# Shaping a minibinder's interface with a bacterial dehydratase

The starting design is an 86-residue helical minibinder that lies against its target, a dehydratase from Gammaproteobacteria, through two helices and a C-terminal loop.

Target sequence: MMTIDFKDNDALQSLVTSDFSDWSGSFTIDQQLISDFAEMTGDDMWMHVDEEKCAKESPYGCTIAHGFLILSLLPKMPNEKSLIGDISGYSFMMNYGSDRLRFSGAVTVGSTIHSRSRIKAIEVTEKNTRITLEQHVHVVGEERPALIYELTMVLM

Starting binder sequence: SELEVLKKHAIKQLKLDLLWAMKTQDIDDPEYMEELLDEFAEEAQEIMDNNDEEEAEDKALDLKGDYLVKFLEKNGVNPANYTSPY

A model of the two together, with the target as the first chain:
């Protein structure tokens, strides 16, 4: 398999695209998962954990997942082909952070979610290479994402 | 179009947020909610007409926040005391 050196700016720019990947494998969210996350984080507001109250009083008609739970579930929805798998020559990869995270829709209990991603930008410097990976999470069948996340990865 | 889908989604999301505000803050003001949704739709259309998709997404989210604040303040709720369901 031919790979692209992480410092080869001209070759790396060929990976930057406005086109999103194929959909990831899907993942179905159940109430036990939401309730476990609520206990672990302390965010146990009734919209996440009280199924009976949500059925009666929530405009969603059921419980909803925390936005941060959806973000944390991205490793359960990996791209079939790694978007950075063709890049080589680095010794370390760091999850640096993010400049853009949007909770653009709710994910109700029982929903099946999947993701797609694109390399939005690559910046090569003397010391490292910064990759902006734009990731969208959708409830399967929904045209608009429930979560938009721009991950900055640093290769060095 | 993708911008038309985005606008419809933004309107739906504001409505859900306003319904959520009514439930959690003991507000009973569906008439003002409908008034705000109509105003939001007009202003959201201007956003969609003048911006690419990424910029329109961010501006529509900001606008949704502005309309949520309007709703809370009209109903006597300090926005600092409001917690989003997300």
């Amino acid at each position: 398999m031919m790979t692209i050196d992480f410092k080869d700016n001209d070759a790396l720019q060929s990976l930057v695209t406005s086109d999103f990947s194929d959909w990831s494998g899907s993942f179905t969210i159940d109430q036990q998962l939401i309730s476990d996350f609520a206990e672990m984080t302390g965010d146990d507001m009734w919209m996440h954990v009280d199924e009976e109250k949500c059925a009666k009083e929530s405009p969603y008609g059921c419980t909803i997942a925390h936005g941060f739970l959806i973000l944390s579930l991205l490793p359960k929805m990996p791209n079939e082909k790694s978007l950075i798998g063709d890049i080589s020559g680095y010794s370390f990869m760091m999850n640096y952070g993010s400049d853009r995270l949007r909770f653009s829709g709710a994910v109700t209990v029982g929903s099946t979610i999947h993701s797609r991603s694109r390399i939005k930008a690559i910046e090569v410097t003397e010391k490292n290479t910064r990759i902006t990976l734009e990731q969208h999470v959708h409830v399967v069948g929904e045209e608009r994402p429930a979560l938009i996340y721009e991950l900055t990865m640093v290769l060095m | 179009s993708e911008l038309e889908v985005l606008k419809k989604h933004a309107i739906k999301q504001l409505k859900l947020d306003l319904l959520w505000a009514m439930k959690t803050q003991d507000i009973d003001d569906p008439e003002y909610m409908e008034e705000l949704l109509d105003e939001f739709a007009e202003e959201a259309q201007e956003i969609m007409d003048n911006n690419d998709e990424e910029e329109a997404e961010d501006k529509a989210l900001d606008l949704k926040g502005d309309y949520l604040v309007k709703f809370l303040e009209k109903n006597g709720v300090n926005p600092a005391n409001y917690t989003s369901p997300y």

All structures and outcomes described here are computed, and none comes from an experiment.

Binder helix 1 runs from the target's E143 and R144 to a largely nonpolar patch around W46, M47, P59 and Y60. Helix 3 turns acidic side chains toward the target's R100, R102, K120 and R144. The binder's tail reaches target M45 and M47 and ends in Y86, which rests against target F103, G105 and A106. Each round mutates the best design so far and is compared with it.

## The charged face and its flanks

Round 1 introduces E57K, and computationally this binder binds far less favorably than the starting design. Binder E57, on helix 3, forms a salt bridge with target R144 and lies against I148. With lysine there, no reliable bound arrangement emerges. The likely reason is that a positive charge now faces an arginine, turning attraction into repulsion.

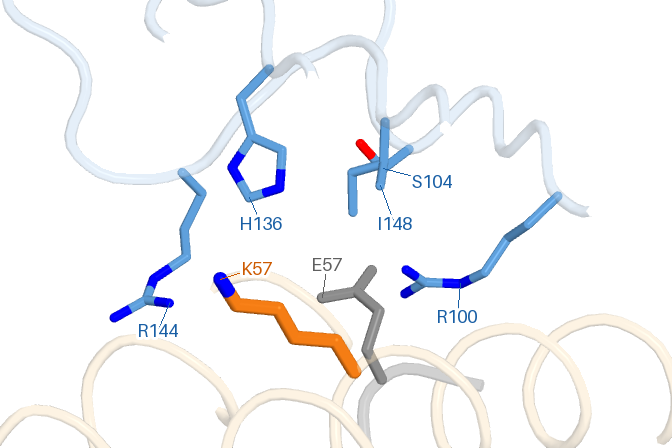
Binder mutation E57K near target R100, R144 and I148, with the old side chain in gray, the new one in orange and target residues in blue. Only one of the repeated predictions is pictured each time, with dashes for its possible hydrogen bonds; the text counts only contacts that most of the models share.

In round 2, the E53W/Y86L change seems, by prediction, to hurt greatly. Binder E53 also pairs with target R144. Y86 hydrogen-bonds to target Y60, makes a backbone hydrogen bond with G67, and covers F103, G105 and A106. Tryptophan removes a charge and leucine removes an aromatic ring and its hydroxyl. The variant cannot be placed with confidence, and either mutation could be responsible.

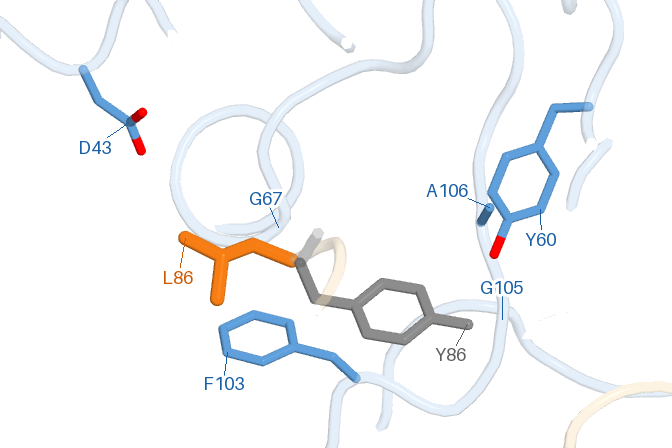
Binder mutation Y86L, with target Y60, G67, F103, G105 and A106.

Round 3 brings T24Y/E57S, and the predicted effect on affinity is beneficial. On helix 1, binder T24 only grazes target W46, whereas the larger tyrosine settles against M45, a good partner for an aromatic ring. Serine at binder position 57 gives up the salt bridge and merely brushes target R100, R144 and I148. That bridge is therefore dispensable in this combination, although the gain cannot be assigned to either mutation. Both are carried forward.

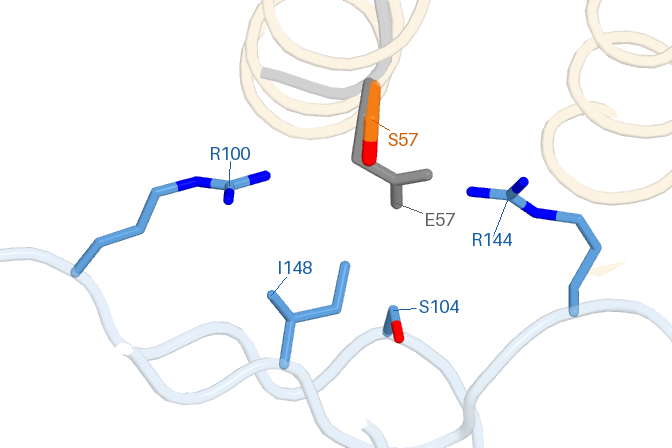
Binder mutation E57S, with target R100, S104, R144 and I148.

Round 4 tests E54D, which in the model binds less favorably than the best design so far. Binder E54 lies along target R100 and forms a salt bridge with K120, despite the nearby acids E134 and E150. Aspartate pairs with target R118 instead and remains close to E134, while binder K23 gains contact with target E57. The charge is unchanged, so the loss may reflect reach: the shorter side chain no longer engages R100 or K120.

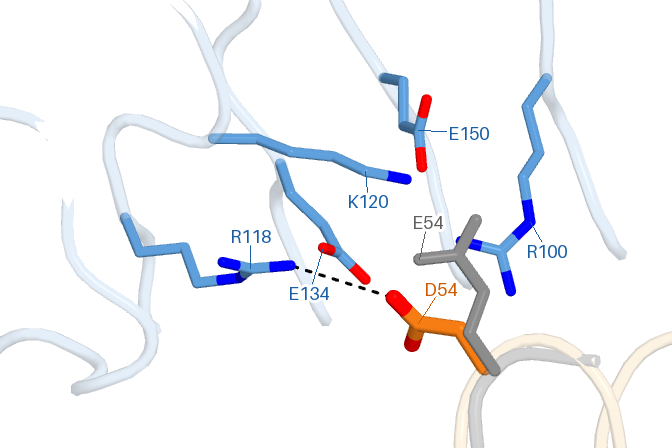
Binder mutation E54D among target R100, R118, K120, E134 and E150.

## Helix 1 and the arginine-facing side of helix 3

In round 5, the K23E change is predicted to hurt severely. Binder K23 makes only glancing contact with target E57, yet the glutamate variant has no dependable docked structure. Electrostatic forces act beyond direct contact, so a plausible explanation is that lysine complements this acidic neighbor and glutamate does not.

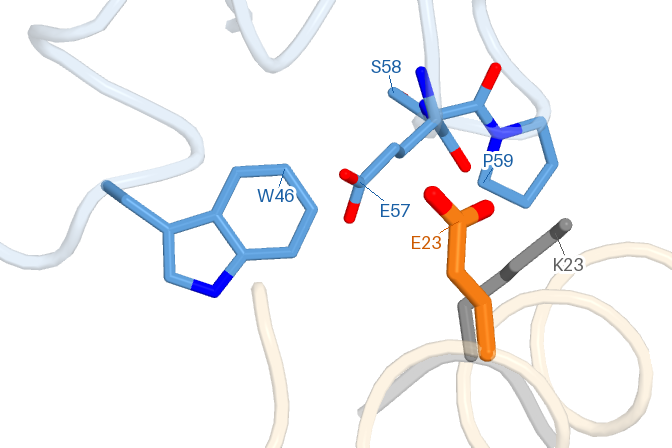
Binder mutation K23E, laid onto the earlier design's pose, with target W46, E57, S58 and P59.

For Q13D/E53R in round 6, the expected effect on affinity is strongly detrimental. Binder Q13 sits lightly against the target loop from S104 to A106, where aspartate would bring a charge with no obvious partner. Arginine at binder position 53 would replace the salt bridge to target R144 with a like-charge encounter. Either could explain why the model finds no convincing complex.

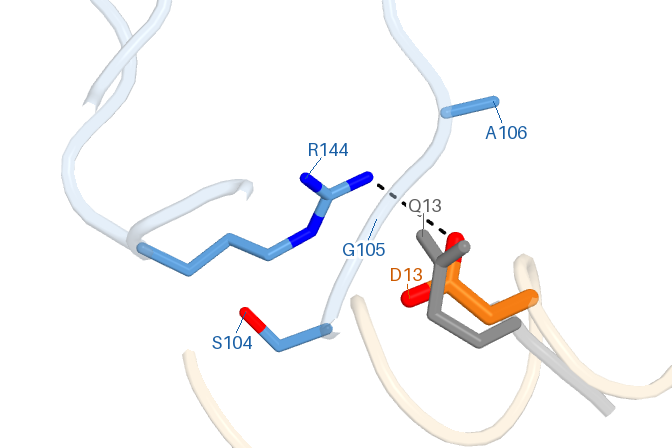
Binder mutation Q13D, with target S104, G105, A106 and R144.

Round 7 combines H9Q/S57L, and the computed binding is much less favorable than that of the best design so far. Binder H9 hydrogen-bonds to the backbone of target S104 and leans on R144, a pair of contacts that flexible glutamine may not reproduce. Leucine puts a larger, nonpolar group where binder S57 skims target R100, R144 and I148. The variant's placement is uncertain, and the two effects cannot be separated.

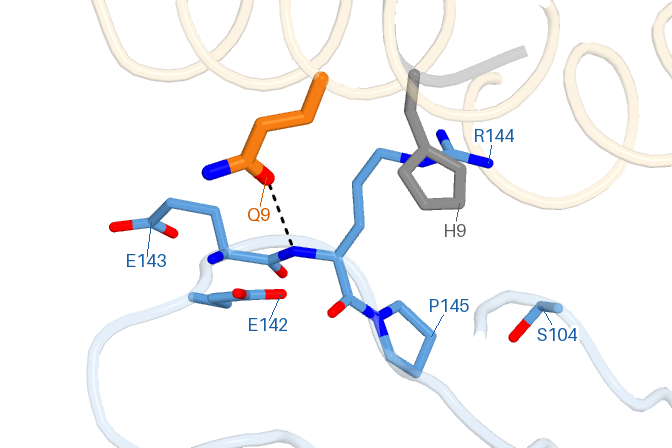
Binder mutation H9Q, with target S104, E143, R144 and P145.

In round 8, the H9Y/D58N change appears in the calculations to do great harm. Tyrosine retains a ring at binder position 9, but it is longer than histidine and lacks the ring nitrogens. Binder D58 forms salt bridges with target R100 and R102, which neutral asparagine cannot maintain. No trustworthy binding mode is found, and both mutations are suspect.

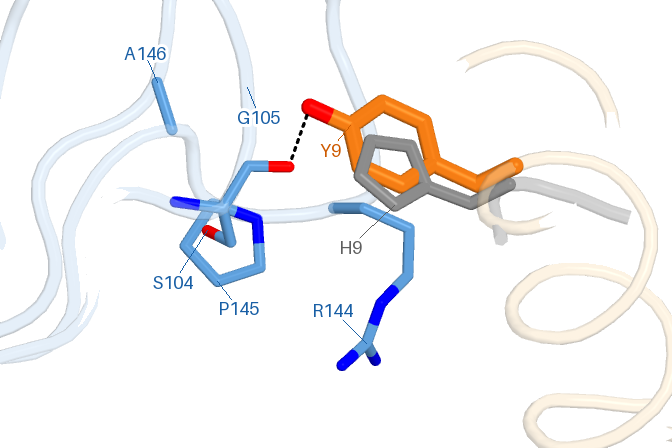
Binder mutation H9Y, with target S104, G105, R144 and P145.

Round 9 makes E53Y alone, with a large detrimental effect on predicted affinity. The salt bridge from binder E53 to target R144 is removed, and the complex is no longer well defined. Aromatic rings can stack against arginine, but tyrosine seems a poor substitute for the carboxylate here. Together with the tryptophan and arginine variants, this suggests that the site favors negative charge and may have little tolerance for bulk.

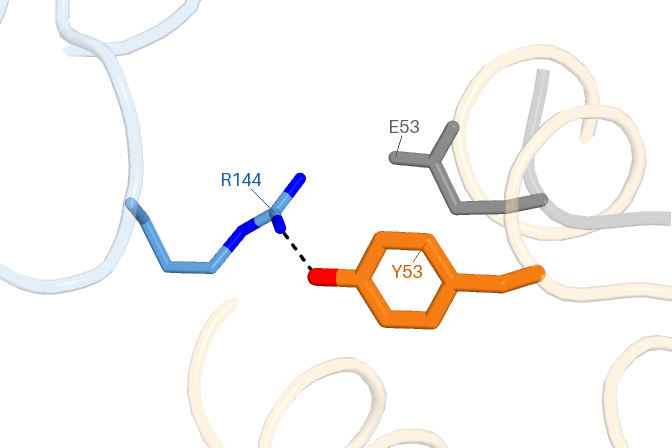
Binder mutation E53Y beside target R144.

Round 10 tries K23L, and the modelled binder binds far less favorably than the best design so far. Leucine replaces the lysine near target E57, and the binder again lacks a credible position. Since leucine is neutral, repulsion alone cannot account for both substitutions at this site. Loss of the positive charge fits both, although lysine's slight contact does not explain so large an effect.

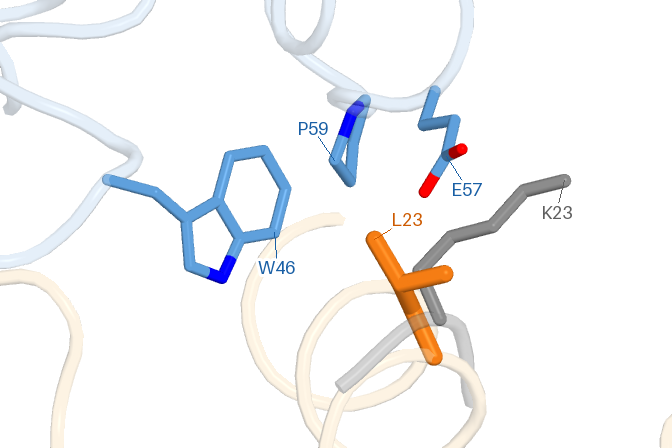
Binder mutation K23L, with target W46, E57 and P59.

In round 11, the L6E/D58N change is expected to hurt badly. Binder L6 rests against target R144. Glutamate might in principle pair with that arginine, but it sacrifices nonpolar surface, while D58N again removes the charge facing target R100 and R102. The model cannot settle on a complex. Both variants containing D58N fare poorly, but neither isolates it.

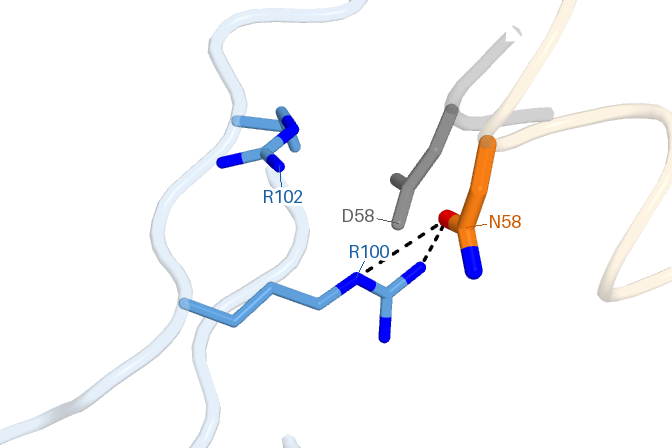
Binder mutation D58N, with target R100 and R102.

For E53V/L61I in round 12, the computed effect on affinity is detrimental. Valine at binder position 53 scarcely reaches target R144, and the salt bridge is gone. Binder L61 contacts target R102 and S104, while isoleucine keeps only R102. Binder K23 gains contact with target W46 and E57, which does not make up the difference. The result fits a preference for glutamate at position 53, though L61I may contribute.

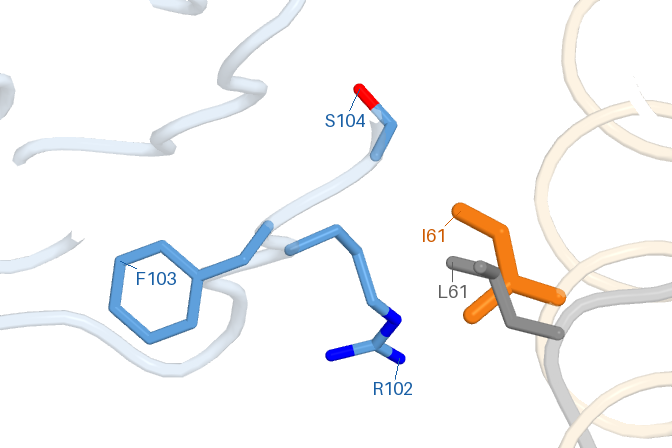
Binder mutation L61I, with target R102, F103 and S104.

## The nonpolar patch and the C-terminal region

Round 13 introduces W20F/L68V, and computationally this binder binds more favorably than the best design so far. Binder W20 touches target W46, M47, S58 and P59, and phenylalanine keeps all of these except S58. The smaller ring may fit this nonpolar surface more comfortably. Neither leucine nor valine at binder position 68, on helix 3, makes lasting contact with the target, so any contribution from it is probably indirect. The credit cannot be divided, and both mutations are kept.

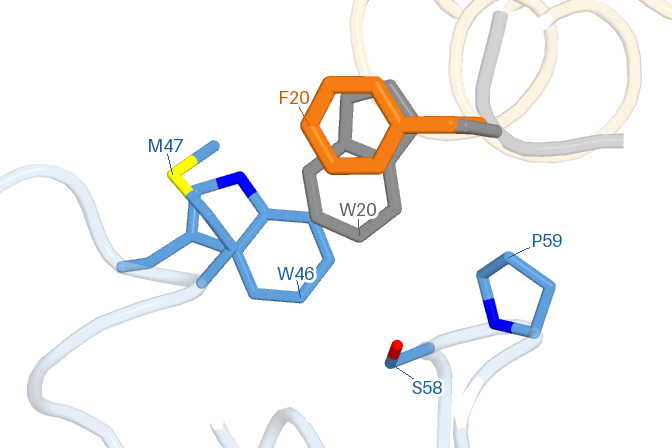
Binder mutation W20F, with target W46, M47, S58 and P59.

In round 14, the Y82H change is predicted to help. Binder position 82 lies in the C-terminal loop and has no sustained contact with the target as either residue. New contacts appear on helix 1 instead: binder L16 with target P59, F20 with target M45, and K23 with target E57. The mutation may subtly alter how the binder sits, but the contacts do not show how. Y82H is carried forward.

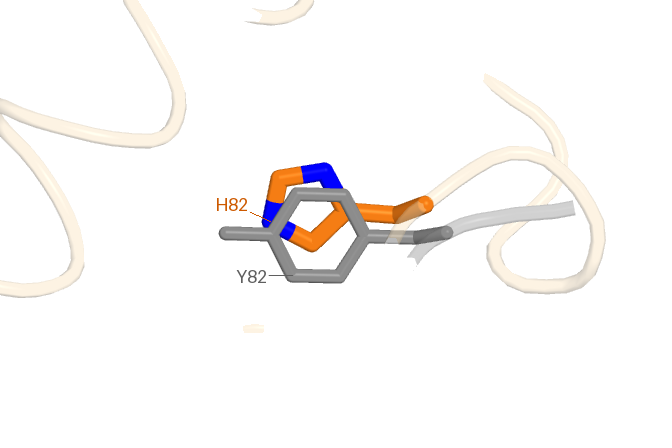
Binder mutation Y82H, with no target residue close enough to be drawn.

For P85H/Y86I in round 15, essentially no effect on affinity is expected. Binder P85 touches target M47, and histidine keeps that contact, extends to Y60 and I64, and hydrogen-bonds to Y60. Isoleucine at binder position 86 preserves the backbone hydrogen bond to target G67 and the contacts with G105 and A106, but loses F103. Binder L61 also loses touch with target S104. Gains and losses may cancel, and the pair is not adopted.

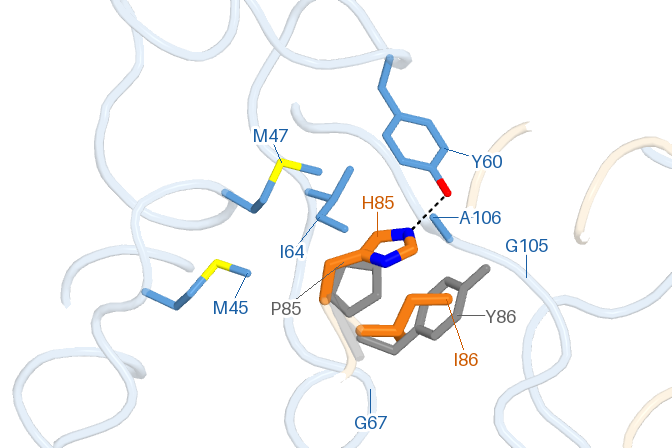
Binder mutations P85H/Y86I, with target M47, Y60, I64, G67, G105 and A106.

## The complete interface

The best design overall is that of round 14, which carries W20F/T24Y/E57S/L68V/Y82H. It is predicted to bind far better than the starting design, with a confidently modelled interface.

Final binder sequence: SELEVLKKHAIKQLKLDLLFAMKYQDIDDPEYMEELLDEFAEEAQEIMDNNDEEEASDKALDLKGDYVVKFLEKNGVNPANHTSPY

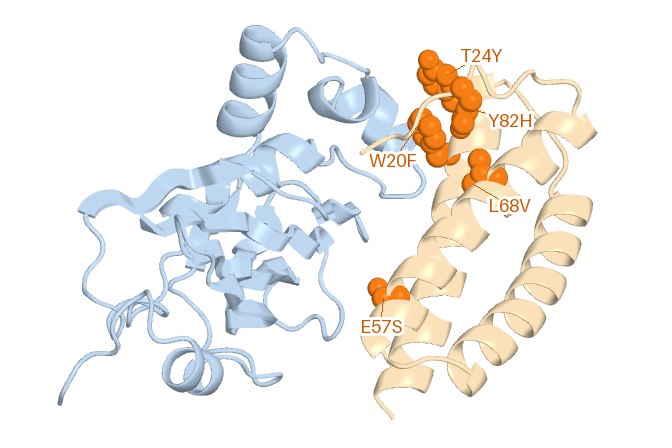
The whole final complex, with the target in pale blue, the binder in pale orange and the side chains that differ from the start as orange spheres.

The predictions favor a binder that meets the target's basic face with well-placed acids. Binder E53 pairs with target R144, E54 reaches R118 and K120, and D58 pairs with R100 and R102. Single mutations support glutamate at positions 53 and 54, while the case for D58 rests on its contacts and on paired mutations. Small, neutral serine is accommodated at binder position 57.

Along helix 1, the favored design places V5 and L6 against target R144, with H9 hydrogen-bonded to the backbone of S104. Binder L16 and L19 cover target P59, aromatic F20 and Y24 engage the patch from M45 to M47, and K23 supplies a positive charge near target E57. On helix 3, L61 lies against target R102 and S104. The tail has some latitude in its side chains, with the backbone of residue 86 bonded to target G67 as either tyrosine or isoleucine.

The predictions argue against placing positive charge opposite the target's arginines, replacing binder E53 with an aromatic residue, shortening E54, or exchanging K23 for an acidic or nonpolar side chain. They also counsel caution with binder L6, H9 and D58, each changed only in paired mutations that fared poorly.